# Designing a nanobody against a BolA-like protein

The target is a BolA-like protein from the Pezizomycotina fungi.

Target sequence: MSASSGVTPESLKALLEEKVGAVHVEIADLSGGCGQMFEAVIVSQQFEKKTTLARHRLVNAALKEQIAAIHAWTPKCHTPEEWEKKKAQA

Starting nanobody: QVQLVESGGGLVQAGGSLRLSCAASGYTSSVLAFGWFRQAPGKEREGVAAMNRSGDYALYADSVKGRFTISRDKGKNTVYLQMDSLKPEDTATYYCAALTLGGVKSRYDQWGQGTQVTVSS

Predicted starting complex, target first:
């Protein structure tokens, strides 16, 4: 679709684990391998007592260089407790 | 599982327009993105356009930017590809595809049967 950005789902997962303390990551390259459009589920205790905006800011700061290289980034940030409740409701 | 059925292909003269439709059914709540791909005889399949589920973001191949538009009807599970200013090199089988939830993914995993588009000089 577009020229490759060099950003991959695997590299983003690793950074989220390292910098955001993510204990669970689901992530897809919606550009089909071009590394340009990503959606992610990110589960971390570091999101506790934070608003959605504060959680996005935390993630976006950790991935600043990667986000600058891609077309679109859509994080969905949950605490482990929120994620367990969401899975139970599914 | 998501089922995808394309329609709207056909024969059109260069400079003309066509609109492809893709009807999605089954477990459509699992879809993260829809895409259109195409494959001409003797060539590798290539991505043409992609859109996330909400429709907030779309990407296009450079060869179709400004001529093709991906869209969806939010009240229906139908995705469209509007193709304007068609050229003979756009001749291909066009496939609708979906990328579904789960794990760490870079490949679209649900595919339609395809619809033929032929652009004549």
């Amino acid at each position: 679709m577009s020229a490759s950005s060099g950003v991959t789902p695997e590299s983003l997962k690793a950074l989220l684990e390292e910098k955001v303390g993510a204990v669970h990551v689901e992530i897809a390259d919606l550009s089909g391998g071009c590394g340009q459009m990503f959606e992610a589920v990110i589960v971390s205790q570091q999101f506790e007592k934070k608003t959605t905006l504060a959680r996005h800011r935390l993630v976006n700061a950790a991935l600043k260089e990667q986000i600058a290289a891609i077309h679109a980034w859509t994080p969905k940030c949950h605490t482990p407790e929120e994620w367990e409740k969401k899975k139970a409701q599914a | 599982q998501v089922q995808l059925v394309e329609s709207g292909g056909g024969l059109v003269q260069a400079g003309g327009s066509l609109r492809l439709s893709c009807a999605a059914s089954g477990y459509t709540s699992s879809v993260l993105a829809f895409g259109w791909f195409r494959q001409a005889p003797g060539k590798e399949r290539e991505g043409v356009a992609a859109m996330n589920r909400s429709g907030d973001y779309a990407l296009y191949a450079d060869s179709v930017k400004g001529r093709f538009t991906i869209s969806r009807d939010k009240g229906k599970n139908t995705v469209y590809l509007q193709m304007d200013s068609l050229k003979p090199e756009d001749t291909a089988t066009y496939y609708c595809a979906a990328l579904t939830l789960g794990g760490v993914k870079s490949r679209y995993d649900q595919w339609g049967q395809g619809t033929q588009v032929t652009v004549s000089s």

The site spans strands at target residues 25–29, 37–41 and 72–74, nearby loops, the N-terminus and a helix carrying Pro9, Glu10 and Lys13. Numbering is sequential along each chain, not by an antibody scheme.

All structures and binding effects here are computed and would need experiments to confirm them. Each round makes swaps in the reference, the best nanobody so far, beginning with the starting sequence.

## The three binding loops

Q: What do L32F, R53P and K105D do together?

A: Predicted affinity decreases sharply, and no reliable pose emerges. In the reference, CDR1's Leu32 only grazes the target, CDR2's Arg53 has no steady partner, and CDR3's Lys105 makes backbone hydrogen bonds with target Ile27 and Asp29. Aspartate may suit that pairing poorly, but the swaps cannot be separated.

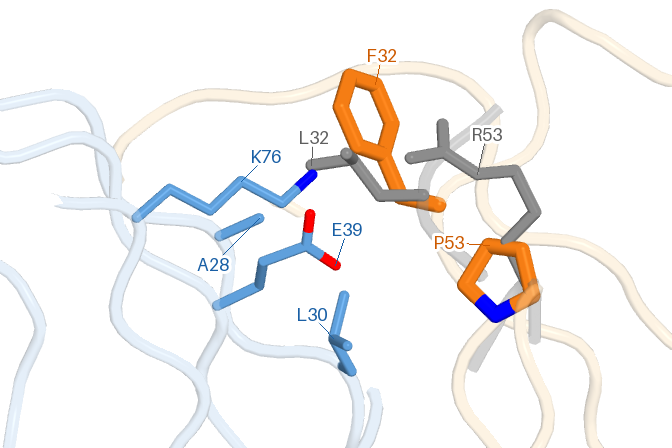
L32F and R53P near target Ala28, Leu30 and Glu39, with old side chains gray, new ones orange and target residues blue. Each close-up shows one of several predicted models, with close polar atoms joined by dashes; a bond that most other predictions lack is treated as absent in the text.

Q: How do L59Q, L99V and V104K fare?

A: They are predicted to be very harmful, leaving the pose uncertain. Binder Leu59 originally touches target Met1, Ser31, Gln36, Met37 and His71. Leu99 meets target Ala28, and Val104 meets target Pro9, Glu10, Lys13 and Ile27. Making these hydrophobic side chains polar or smaller plausibly costs packing.

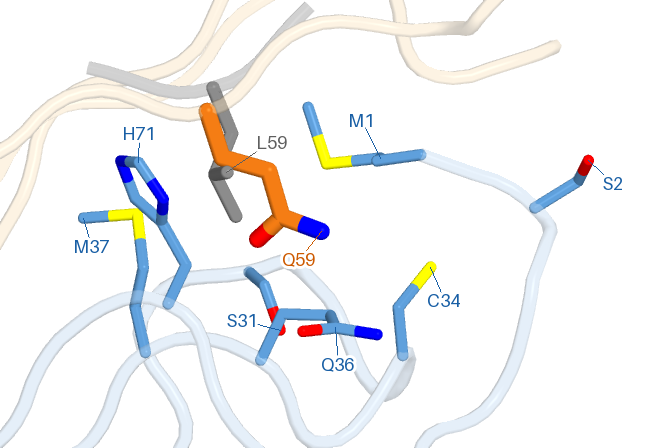
L59Q near target Met1, Met37 and His71.

Q: What about L101R, in CDR3?

A: It is predicted to weaken binding. Neither side chain holds a steady target contact, so the effect seems indirect. Binder Gly103 loses its backbone bond to target Ile27, and binder Val104 leaves target Pro9. New contacts with target Asp29 and Leu30 apparently do not compensate.

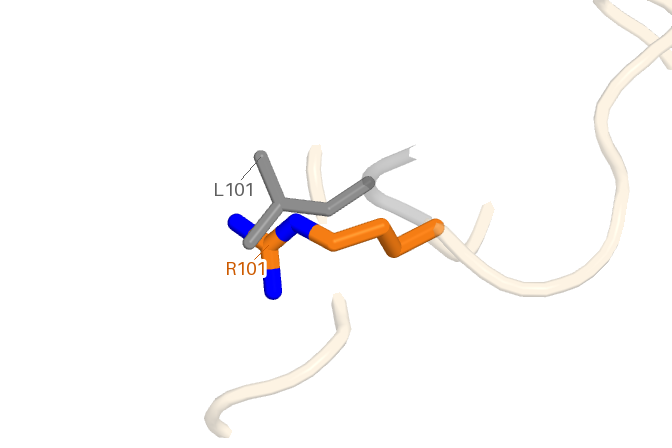
L101R, with no target residue close enough to draw.

Q: What follows from L32F with M51W?

A: The predicted effect is strongly negative, with no trustworthy pose. Binder Leu32 and Met51 only brush the target, the latter at Met37. Added bulk might disturb the loops, but these faint contacts do not explain the loss.

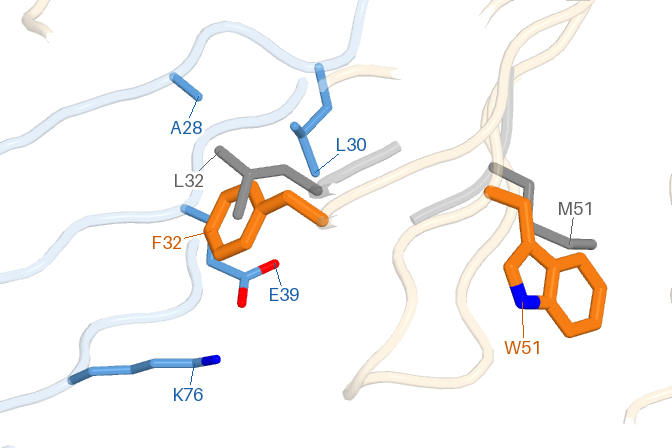
L32F and M51W near target Ala28, Leu30 and Glu39.

Q: How does the complex respond to M51Q, Y57F and S106H?

A: The trio is predicted to destabilize it greatly, and the binder cannot be placed reliably. In the reference, binder Tyr57 rests on target Ala72, and binder Ser106 bonds through its backbone to target Gly33. Histidine could crowd that loop, though either other swap may be responsible.

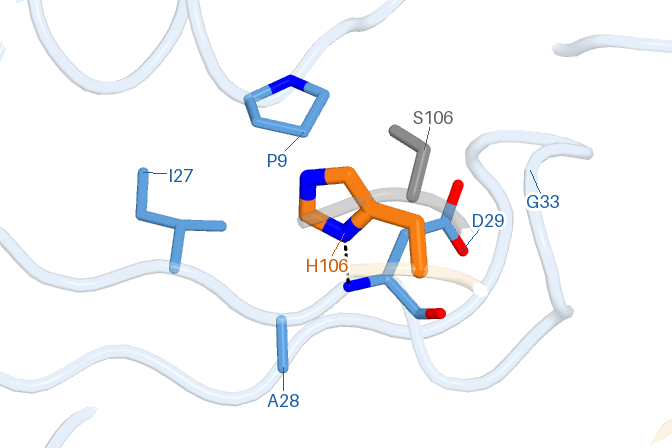
S106H near target Asp29 and Gly33.

Q: And Y57V, L99H and V104Y?

A: Predicted affinity falls steeply, without a dependable pose. All three alter binder side chains that lie against the target, at Ala72, Ala28 and the helix respectively. Several nonpolar contacts may suffer at once.

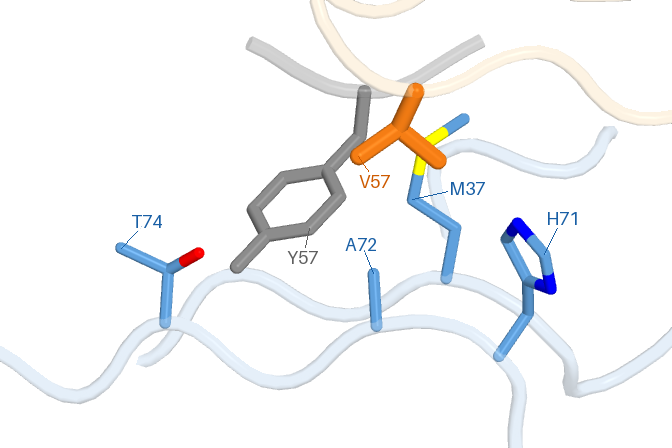
Y57V near target Met37, His71 and Ala72.

Q: What happens with L99F and V104S?

A: The pair is predicted to be roughly neutral. Binder Phe99 reaches beyond target Ala28 to Asp29 and Leu30, and binder Arg53 gains a salt bridge with target Glu39. However, binder Ser104 has no steady contact, and both neighbours lose their backbone bonds to target Ile27. Gains and losses seem to cancel, and the reference stays.

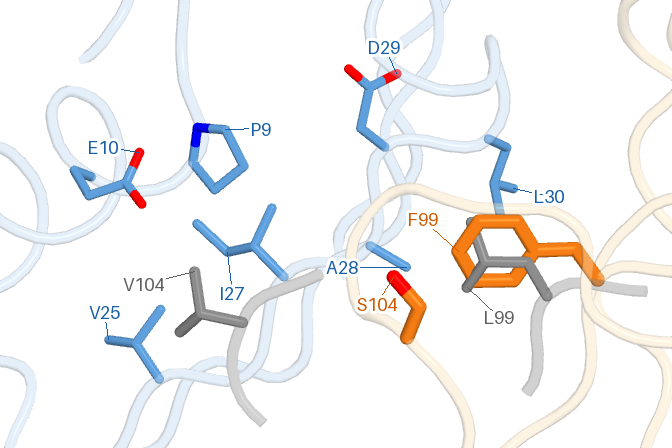
L99F and V104S near target Pro9, Ile27, Ala28 and Leu30.

Q: What is the effect of L32I with N52L?

A: They are predicted to weaken binding severely, leaving no clear pose. Both binder positions start with marginal contacts, Asn52 beside target Leu30 and Met37. Leucine gives up asparagine's hydrogen-bonding amide, but the contacts do not identify a cause.

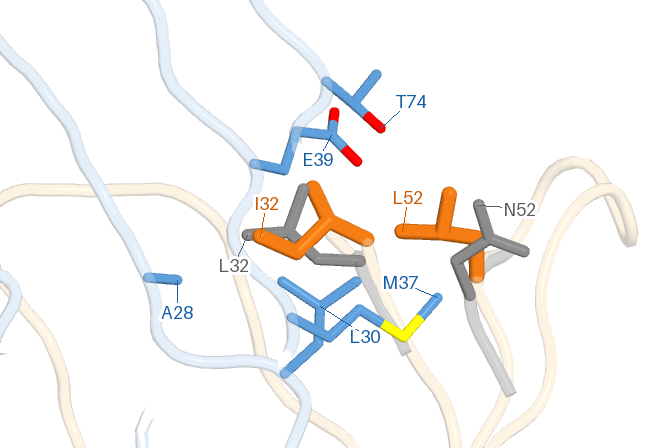
L32I and N52L near target Leu30, Met37 and Glu39.

## Along the target's strands and N-terminus

Q: What does K105N do alone?

A: It is predicted to be very harmful, and the pose becomes unreliable. Binder Lys105 lies against target Ala28 while pairing its backbone with target Ile27 and Asp29. Asparagine, like aspartate, is a poor strand former, which may undermine this pairing.

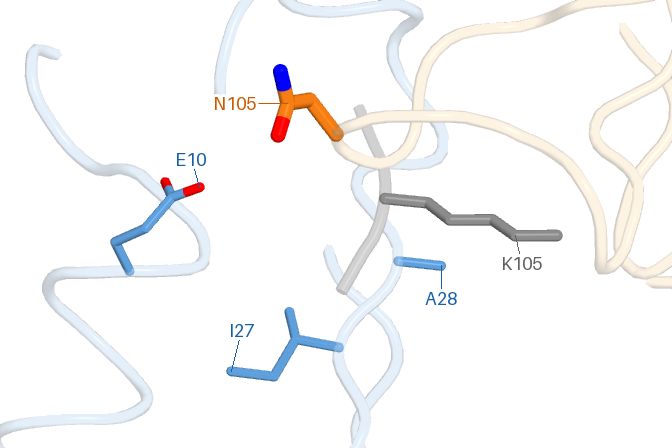
K105N near target Glu10, Ile27 and Ala28.

Q: And L59K alone?

A: Predicted affinity decreases greatly, with no credible pose. Binder Leu59 nestles among target Met1, Met37 and His71. Lysine would bring a charge into this partly greasy patch. Since glutamine also appeared in a poorly performing design, the position probably prefers a hydrophobic side chain.

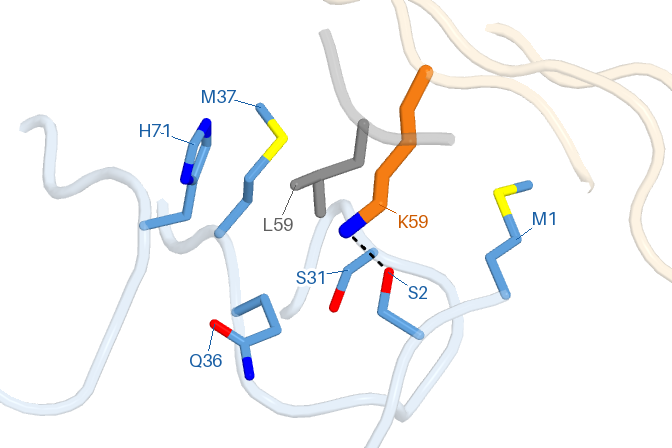
L59K near target Met1, Met37 and His71.

Q: How do L99V, V104Y and K105T combine?

A: The predicted effect is heavily negative, and the binding mode is unresolved. Valine shortens the binder's reach toward target Ala28, tyrosine adds bulk by the target helix, and threonine replaces a lysine that pairs with the target strand. None can be blamed individually.

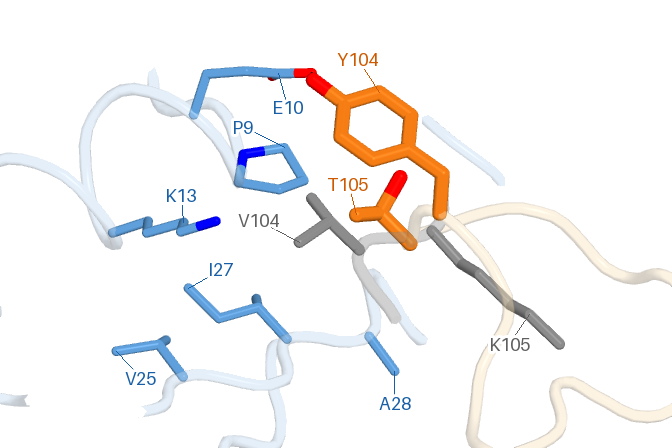
V104Y and K105T near target Pro9, Lys13 and Ile27.

Q: What does V104F do by itself?

A: It is predicted to destabilize the complex. Binder Phe104 keeps none of valine's contacts with the target helix or Ile27, and binder Gly103 and Lys105 lose their backbone bonds to target Ile27. The ring seems too large for that spot, and a new salt bridge from binder Arg53 to target Glu39 does not make up the difference.

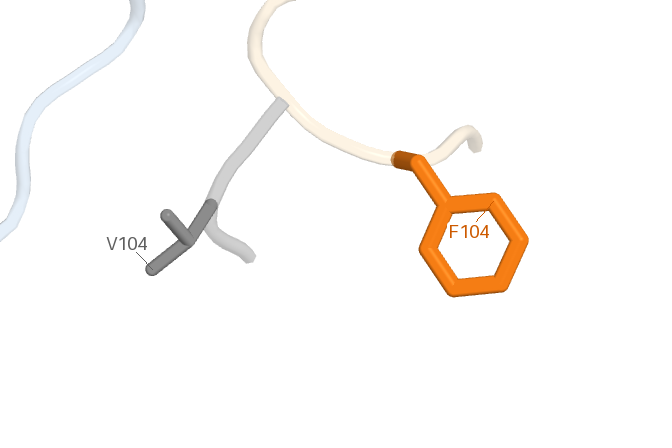
V104F, with the old binder laid onto the new pose and no target residue close enough to draw.

Q: What about G102S?

A: Predicted affinity decreases. Binder Gly102 skims target Glu26, while serine finds no steady partner. The contacts explain little, though the loop may need glycine's flexibility.

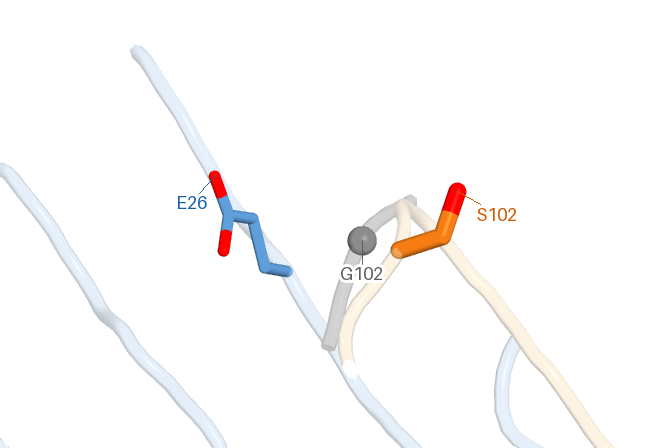
G102S near target Glu26.

## Around the target's Ala28 and Leu30

Q: What comes of A58I with L99F?

A: The pair is predicted to strengthen binding and becomes the reference. Binder Ile58 keeps alanine's backbone bond to target His71, while Phe99 extends from target Ala28 to Asp29 and Leu30. Binder Leu32 and Ser106 also gain packing, though Ala50 leaves target Met1 and Val104 leaves target Ile27. Broader coverage by the ring is a plausible reason, but neither swap is tested alone.

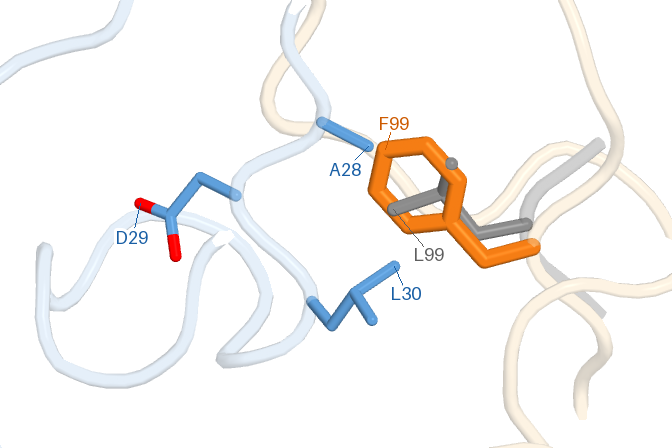
L99F near target Ala28, Asp29 and Leu30.

Q: How do L32W, Y57K and K105T fare on that reference?

A: They are predicted to be helpful, and all three are carried forward. Binder Trp32 trades leucine's contact with target Leu30 for Ala28 and Glu39. Binder Lys57 only grazes target Met37 and Ala72, where tyrosine sat firmly. Binder Thr105 preserves both backbone bonds, consistent with threonine's liking for strands. Binder Ser106 exchanges its bond to target Gly33 for one to Asp29, which binder Phe99 no longer touches. The credit belongs to the set.

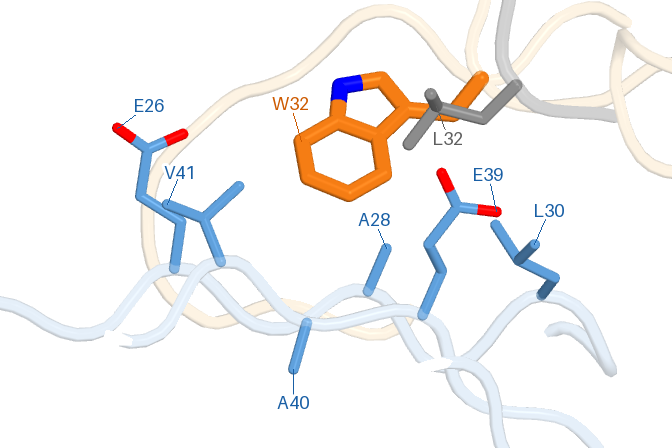
L32W near target Glu26, Ala28, Glu39 and Val41.

Q: What does G103A do?

A: The predicted effect is negative, so the swap is dropped. Binder Gly103 makes a backbone bond with target Ile27, whereas alanine merely brushes target Glu26 and Ile27. Even a methyl group may prevent the backbone shape that bond needs.

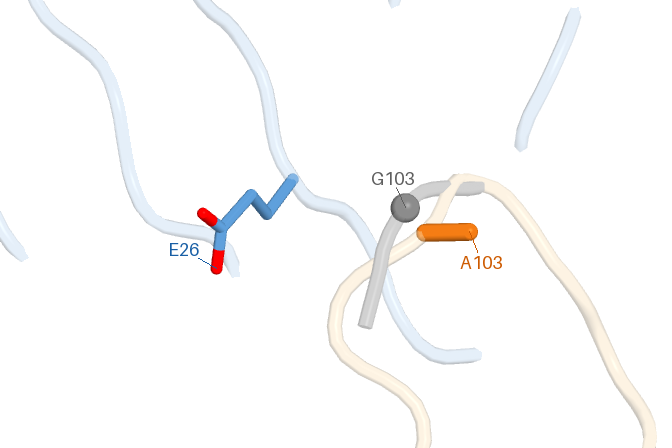
G103A near target Glu26.

Q: And A33G, in CDR1?

A: Predicted affinity increases, and the swap is kept. Binder Gly33 largely gives up alanine's contact with target Leu30. In exchange, binder Trp32 reaches target Ala40, and binder Asn52 packs against and hydrogen-bonds to target Glu39. Removing the methyl probably lets these neighbours settle closer.

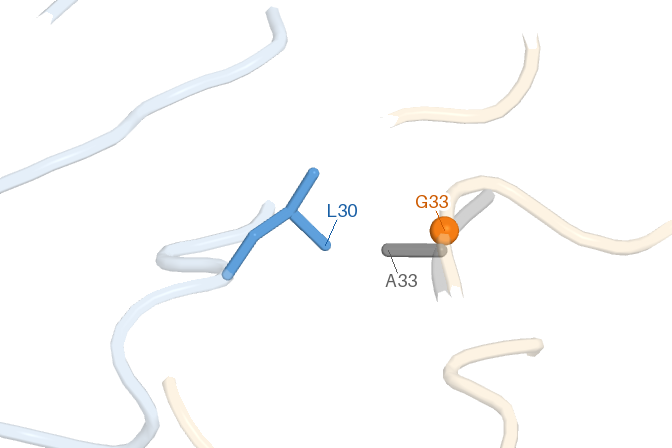
A33G near target Leu30.

## The whole interface

The best design carries L32W, A33G, Y57K, A58I, L99F and K105T. It is predicted to bind far more strongly than the starting nanobody, and its interface is modelled with confidence.

Final nanobody: QVQLVESGGGLVQAGGSLRLSCAASGYTSSVWGFGWFRQAPGKEREGVAAMNRSGDKILYADSVKGRFTISRDKGKNTVYLQMDSLKPEDTATYYCAAFTLGGVTSRYDQWGQGTQVTVSS

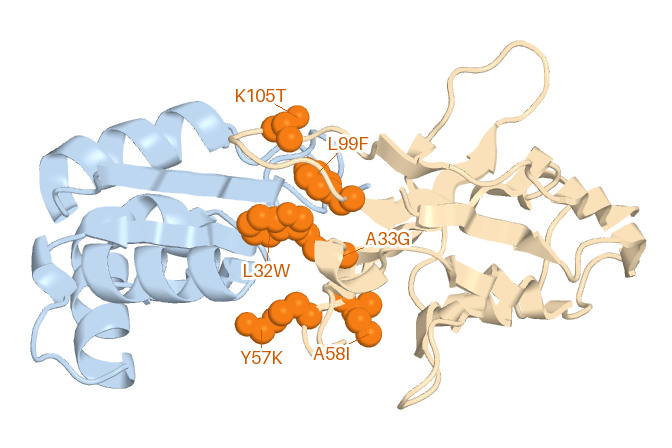
The final complex, with the target pale blue, the binder pale orange and side chains that differ from the start as orange spheres.

## What this target wants

The predictions favor a CDR3 that pairs its backbone with target Ile27 and Asp29. That means glycine at binder positions 102 and 103, a compact valine at 104 against the target helix, and a strand-compatible threonine or lysine at 105. Binder Ser106 and Tyr108 add hydrogen bonds to target Asp29 and Leu30.

They also favor hydrophobic cover. Binder Leu59 sits between target Met1 and Met37, Phe99 lies over target Ala28 and Leu30, and Trp32 spreads across target Glu26, Ala28 and Glu39 to Val41, although both aromatics arrived alongside other swaps. Glycine at binder position 33 appears to make room for Trp32 and for Asn52's bond to target Glu39.

The changes to avoid, by these predictions, are lysine at binder position 59, arginine at 101, side chains at 102 or 103, a bulky ring at 104 and asparagine at 105.